User: The target is a DUF1902 domain-containing protein from Saccharomonospora: MTQQIELMLRFDWGAGPFWVSVDQSISDDYSVEDITEVIAVSEVLLAEIAAWNQRYQQTFDHADPASSGIADPEKQKQWVDEGLQLARRLKYEVGPAVQVTYVPLGGQESIISA

The starting design is a 77-residue minibinder: SAARAIFGQLSFGYFREGPSVEELLRKYREMEDDDERRAAIAELEEILADLESNPDDKRAVRLAERVRIALEILRSQ

Predicted structure:
Amino acid sequence: MTQQIELMLRFDWGAGPFWVSVDQSISDDYSVEDITEVIAVSEVLLAEIAAWNQRYQQTFDHADPASSGIADPEKQKQWVDEGLQLARRLKYEVGPAVQVTYVPLGGQESIISA
Amino acid sequence: SAARAIFGQLSFGYFREGPSVEELLRKYREMEDDDERRAAIAELEEILADLESNPDDKRAVRLAERVRIALEILRSQ
């Protein structure tokens, strides 16, 4: 029997950015350091996803958490759009057997087609 | 409780929790009830202690980090 693997790219504070479900299970989150334990992804793409994720993670304001995030709406949209492009590259690398979704921060998830 | 709703059924293992830390941050921006906030802090402190008692469990370690961030958010009042 073939396992169904679902891979989600989704930002959350102190988590992810990879979320993996097998056979419709509840997802577990994986860091860029851990994801290769379950899914093969090139080191180049992992480095780019790591940098993308860290740029948002580092906006967490420990003195004033309510102000965390990218304040400029256009820069936030650019960062979200970069995540979409990374998810498309992720889909290309993992192939047709792995469903890939992207969940834009503040938006609706979408299944990524090749 | 609010903490349980945010992080699911943490006391029985590492199930996929409900709302994310980002959702907690949005809820915190709107929270005005000090008693609700203090109750959430107390519950999350209990959850964190339980998670830290399992330092060899990789999922417990990862979830503990999310709980620490949630506590940081709630304590910033």

How does it sit?

Model: Binder helix 3 and the far end of helix 5 cover target Trp13, Phe60 and Pro65. Basic residues earlier in helix 5 face target Asp12, Asp28, Asp29, Asp34 and Glu37. All structures and binding outcomes here are computed, not measured.

User: In binder helix 5, Lys58 forms salt bridges with target Asp34 and Glu37, Arg62 with target Asp29 and Asp34, and Arg66 with target Asp12. Would K58I+R62T+R66A be predicted to mature affinity?

Model: No, predicted affinity erodes. The mutant has no reliable pose, probably because three positive charges facing an acidic surface disappear together.

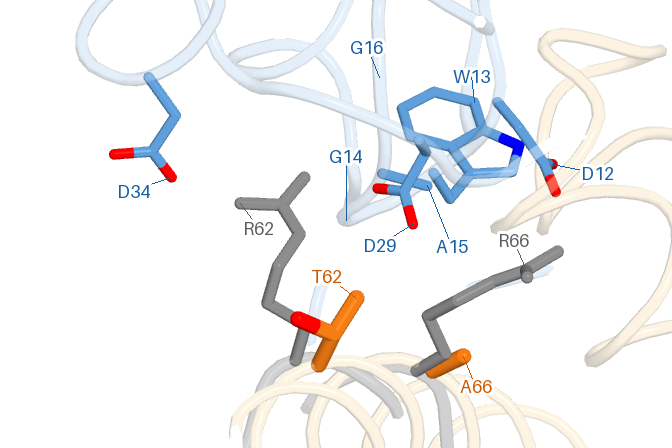
R62T and R66A are shown near target Asp12, Asp29 and Asp34, with old side chains gray, new ones orange and target residues blue. Here and below, any dashes link polar atoms that lie close in one sampled model; only those that persist from model to model count as bonds in the text.

User: Binder loop residue Gly18 has no steady contact. Is G18P predicted to bind better?

Model: No, it is predicted comparable, so the baseline stays. Proline rests against target Trp19 and Ser27, but packing on target Ile26 and Asp29 is lost, perhaps cancelling the gain.

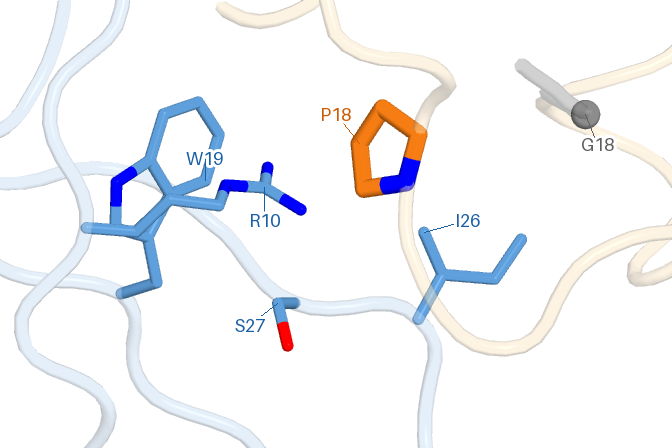
G18P is shown with target Arg10, Trp19, Ile26 and Ser27.

User: Binder Phe15, in helix 2, grazes target Ile26, while binder Lys58 and Arg66 make salt bridges. Report the expected outcome of F15H+K58F+R66H.

Model: Binding is likely impaired, and the pose is uncertain. Phenylalanine and a mostly neutral histidine presumably cannot replace those charge pairs.

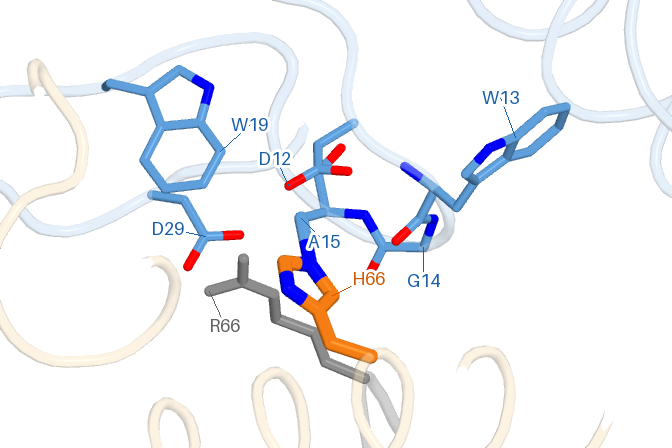
R66H is shown near target Asp12, Ala15 and Trp19.

User: Binder Arg29, in helix 3, hydrogen-bonds to the backbone of target Ala66 and Ser68. Would R29Y be expected to mature affinity?

Model: Yes, predicted affinity rises, making this the baseline. Tyrosine lies against target Ala66, and the pose shifts. Binder Arg26 takes over both hydrogen bonds, which may explain why the ring is accommodated.

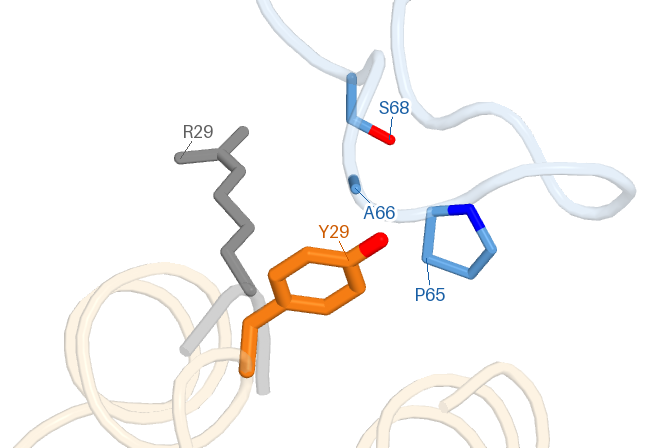
R29Y is shown with target Pro65, Ala66 and Ser68.

User: Binder Arg59, in helix 5, pairs with target Asp28. Is R59Q predicted to be the better binder?

Model: No, it is predicted worse, with no dependable placement. Glutamine can hydrogen-bond but is neutral, suggesting that the charge matters.

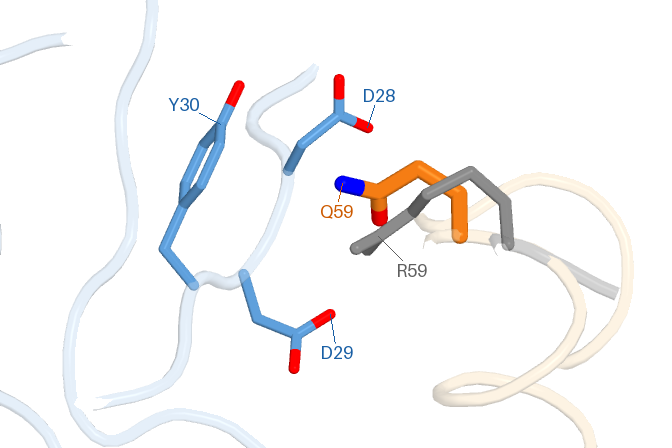
R59Q is shown with target Asp28, Asp29 and Tyr30.

User: Binder Arg26 bonds to target Ala66 and Ser68, Arg62 to target Asp29, and helix 5's Glu72 to target His62. What is expected of R26E+R62E+E72D?

Model: Binding is likely severely impaired, and no clear pose emerges. Glutamate at 62 may repel target Asp29, though the other substitutions could contribute.

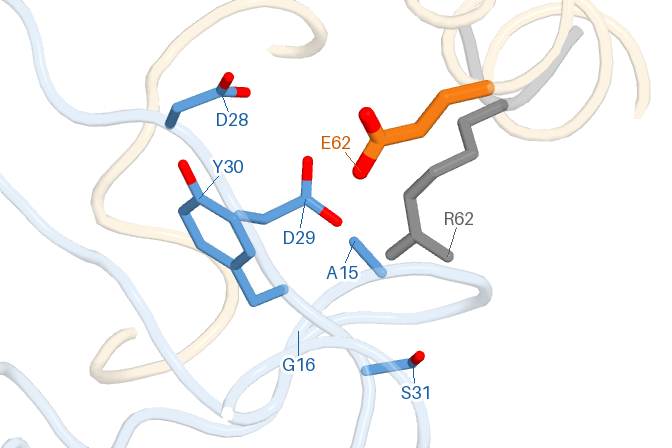
R62E is shown near target Asp28, Asp29 and Tyr30.

User: Binder Gly18 still lacks a steady contact. Would G18P mature predicted affinity on this baseline?

Model: No, predicted affinity erodes sharply, leaving no trustworthy pose. Proline was tolerated before R29Y, so a stiffer loop may conflict with the shifted arrangement.

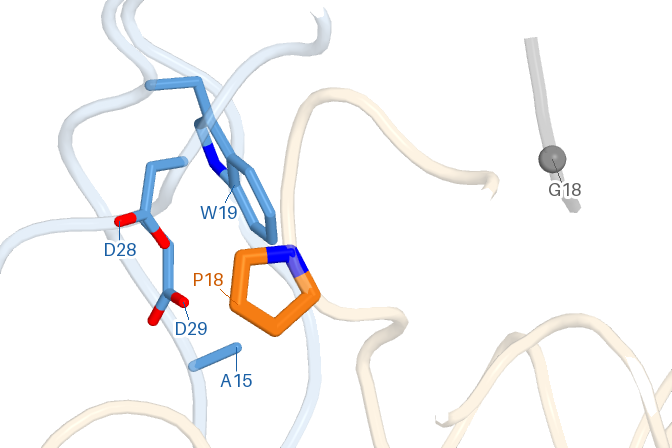
G18P is shown with target Ala15, Trp19, Asp28 and Asp29.

User: Binder Ile69, in helix 5, sits against target Trp13 and Phe60. Is I69V predicted to bind better?

Model: No, it is predicted comparable and is not kept. Valine retains only target Phe60, and binder Phe15 loses its packing against target Ile26. A slightly smaller hydrophobic group appears tolerable.

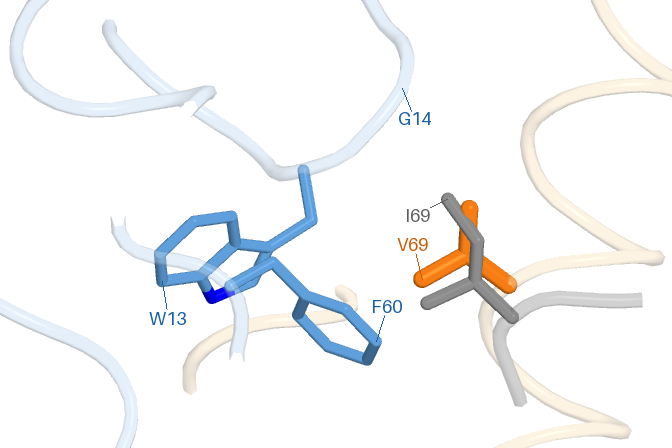
I69V is shown with target Trp13, Gly14 and Phe60.

User: Binder Phe12 and Tyr14, in helix 2, brush target Ser27, while binder Arg26 holds the target backbone. Report the expected outcome of F12W+Y14W+R26Y.

Model: Binding is likely impaired, with the placement unresolved. Either the bulkier rings or the loss of arginine's hydrogen bonds could be responsible.

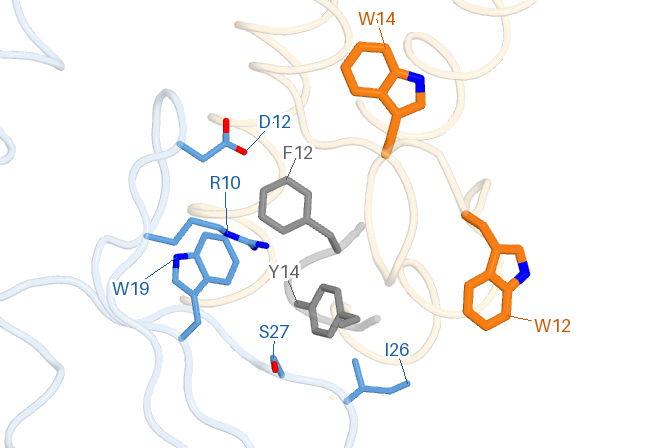
Y14W and F12W are shown near target Trp19, Ile26 and Ser27.

User: Binder Gly13, in helix 2, just reaches target Trp19 and Ser27. Would G13I be predicted to mature affinity?

Model: Yes, modelled affinity improves, and it joins the baseline. Isoleucine makes no steady target contact, so contacts do not explain this. Replacing a flexible glycine may stabilize the helix.

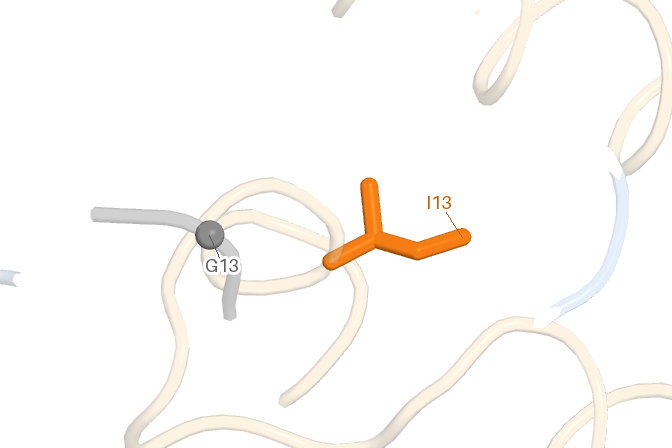
G13I is shown with no target residue close enough to draw.

User: Binder Gly18 has no stable partner, Lys58 pairs with target Glu37, and Arg59 leans on target Asp28. Is G18P+K58R+R59Q predicted to bind better?

Model: No, it is predicted far worse, without a reliable pose. G18P and R59Q each hurt alone with binder Tyr29 present, so this says little about K58R.

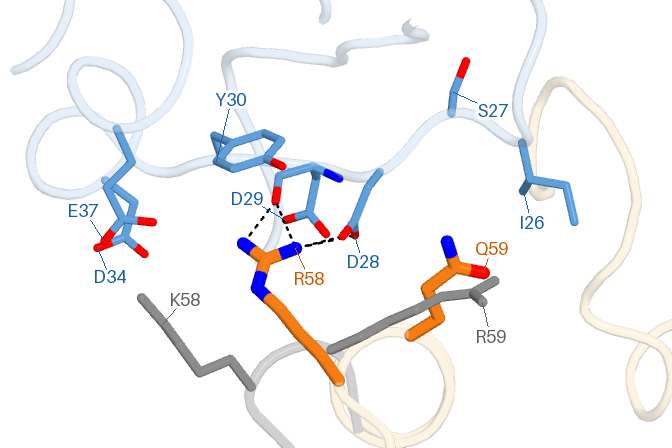
K58R and R59Q are shown near target Asp28, Asp34 and Glu37.

User: Binder Arg62 now bridges target Asp28 and Asp29 and bonds to the latter's backbone. What is expected of R62Q?

Model: Binding is likely greatly impaired, and the pose is uncertain. This single substitution suggests that the two aspartates need a positive partner here.

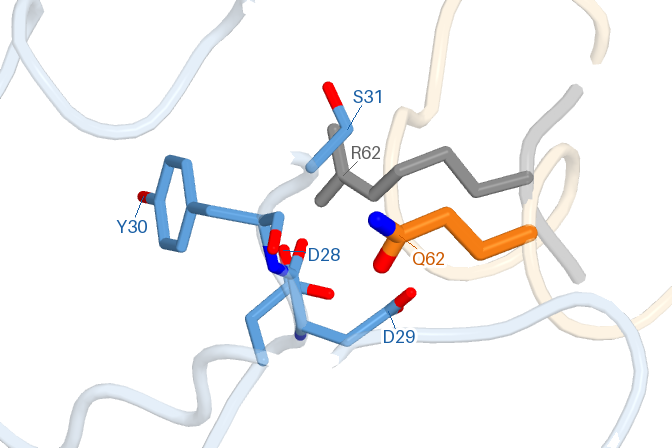
R62Q is shown with target Asp28, Asp29, Tyr30 and Ser31.

User: Binder Arg26 holds the target backbone, Arg62 those aspartates, and Glu72 target His62. Would R26Y+R62N+E72Q be expected to mature affinity?

Model: No, predicted affinity falls steeply, with no settled placement. Neutralizing binder position 62 may be enough, so the other effects remain unclear.

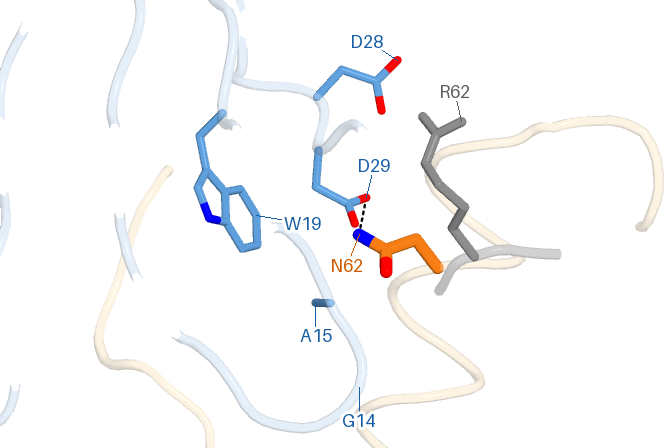
R62N is shown near target Trp19, Asp28 and Asp29.

User: Binder Leu25, in helix 3, contacts target Trp13 and Pro65. In helix 5, Glu65 skims target Gly14 and Ile73 meets target Phe60. Is L25F+E65N+I73M predicted to bind better?

Model: No, it is predicted far worse and has no convincing pose. Reshaped side chains may crowd the hydrophobic patch, or asparagine may weaken the helix.

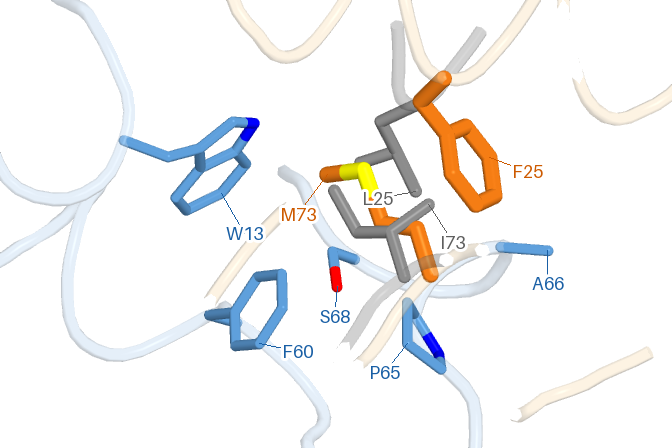
L25F and I73M are shown near target Trp13, Phe60 and Pro65.

User: Binder loop residue Pro19 has no steady contact, Tyr29 rests on target Ala66, and Lys58 pairs with target Glu37. Report the expected outcome of P19G+Y29R+K58R.

Model: Binding is likely improved, and this becomes the baseline. Binder Gly19 grazes target Asp12, the restored Arg29 pairs with target Asp64, and Arg58 reaches target Tyr30 and the backbone of target Asp29. Binder Arg62 moves its backbone bond to target Gly16. Arginine's reach and a freer loop may both help, but neither is isolated.

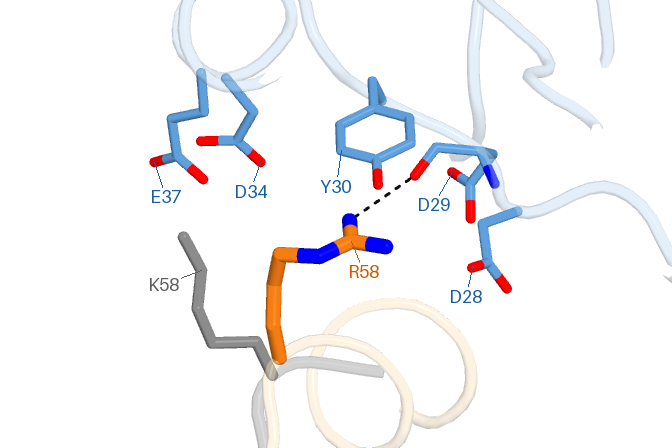
K58R is shown near target Asp29, Tyr30, Asp34 and Glu37.

User: Binder Gly18 now brushes target Arg10, while binder Ala2 in helix 1 and Glu46 in helix 4 lack steady contacts. Would A2L+G18P+E46A mature predicted affinity?

Model: Yes, predicted affinity rises, and all three are kept. Proline nestles against target Met8, Arg10 and Trp19, with a backbone hydrogen bond to that arginine. Binder Gly19 and Ser20 gain backbone bonds to target Asp12, while binder Leu2 and Ala46 stay off the interface. The neighboring glycine may let proline fit, although the distant substitutions could also contribute.

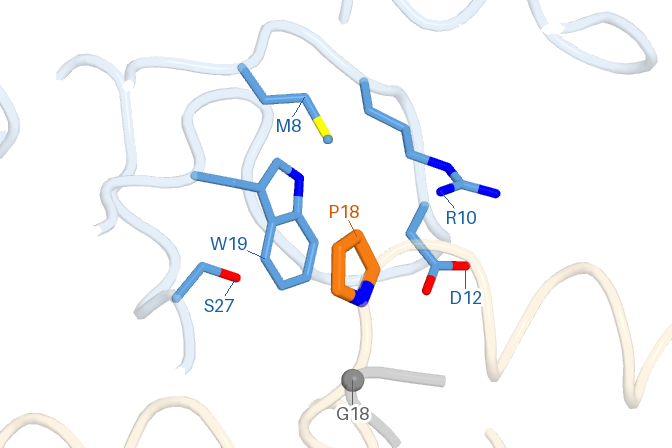
G18P is shown near target Met8, Arg10, Asp12 and Trp19.

User: Binder Arg16, in helix 2, lies along target Ile26 and pairs with target Asp28. Is R16Q predicted to bind better?

Model: No, it is predicted far worse. Glutamine loses the salt bridge and hardly reaches target Ile26. Despite contacts gained elsewhere, binder Gly19 and Ser20 release target Asp12, suggesting that the arginine also helps position the loop.

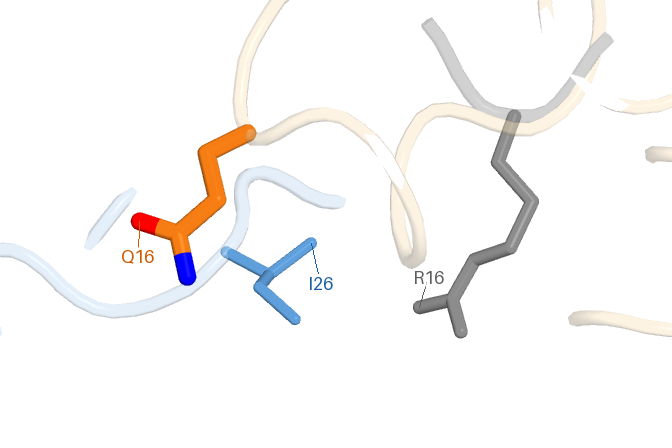
R16Q is shown with target Ile26.

User: Binder Lys27, in helix 3, has no steady target contact. What is expected of K27A?

Model: Binding is likely severely impaired. Alanine makes no steady contact either, so direct contacts offer no explanation. The effect may be indirect: binder Arg29 gains backbone bonds, but binder Arg16, Pro18 and Gly19 lose interactions with target Asp28, Met8 and Asp12, respectively.

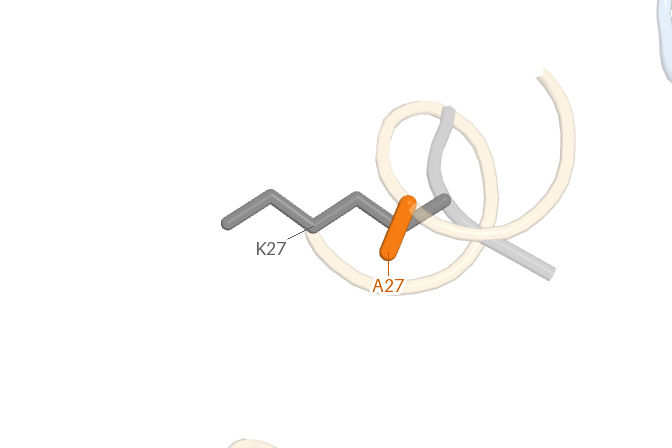
K27A is shown with no target residue near enough to draw.

User: Which design is best overall?

Model: The one carrying A2L+G13I+G18P+P19G+E46A+K58R: SLARAIFGQLSFIYFREPGSVEELLRKYREMEDDDERRAAIAELEAILADLESNPDDRRAVRLAERVRIALEILRSQ

It is predicted to bind far better than the start, with a confidently modelled interface.

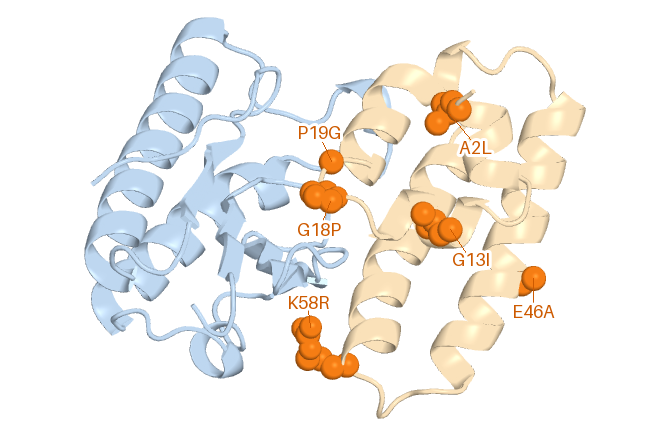
The final complex is shown with the target pale blue, the binder pale orange and side chains that differ from the start as orange spheres.

User: What does this target want from a binder?

Model: The predictions favor arginines at binder positions 16, 58, 59 and 62, facing target Asp28, Asp29 and Asp34. They also favor keeping aliphatic side chains at binder positions 21, 25, 69 and 73 over target Trp13, Phe60 and Pro65. Around that patch, binder Glu22 hydrogen-bonds to target Trp13, Glu72 to target His62, and Arg29 pairs with target Asp64.

In the favored binder loop, Pro18 followed by Gly19 offers backbone bonds to target Arg10 and Asp12, though proline's value depends on the surrounding sequence. Off the interface, binder Ile13 is preferred to glycine and Lys27 to alanine. Above all, the predictions disfavor neutralizing binder Arg16, Arg59 or Arg62, and the mutants adding aromatic bulk alongside other substitutions mostly lose a reliable pose.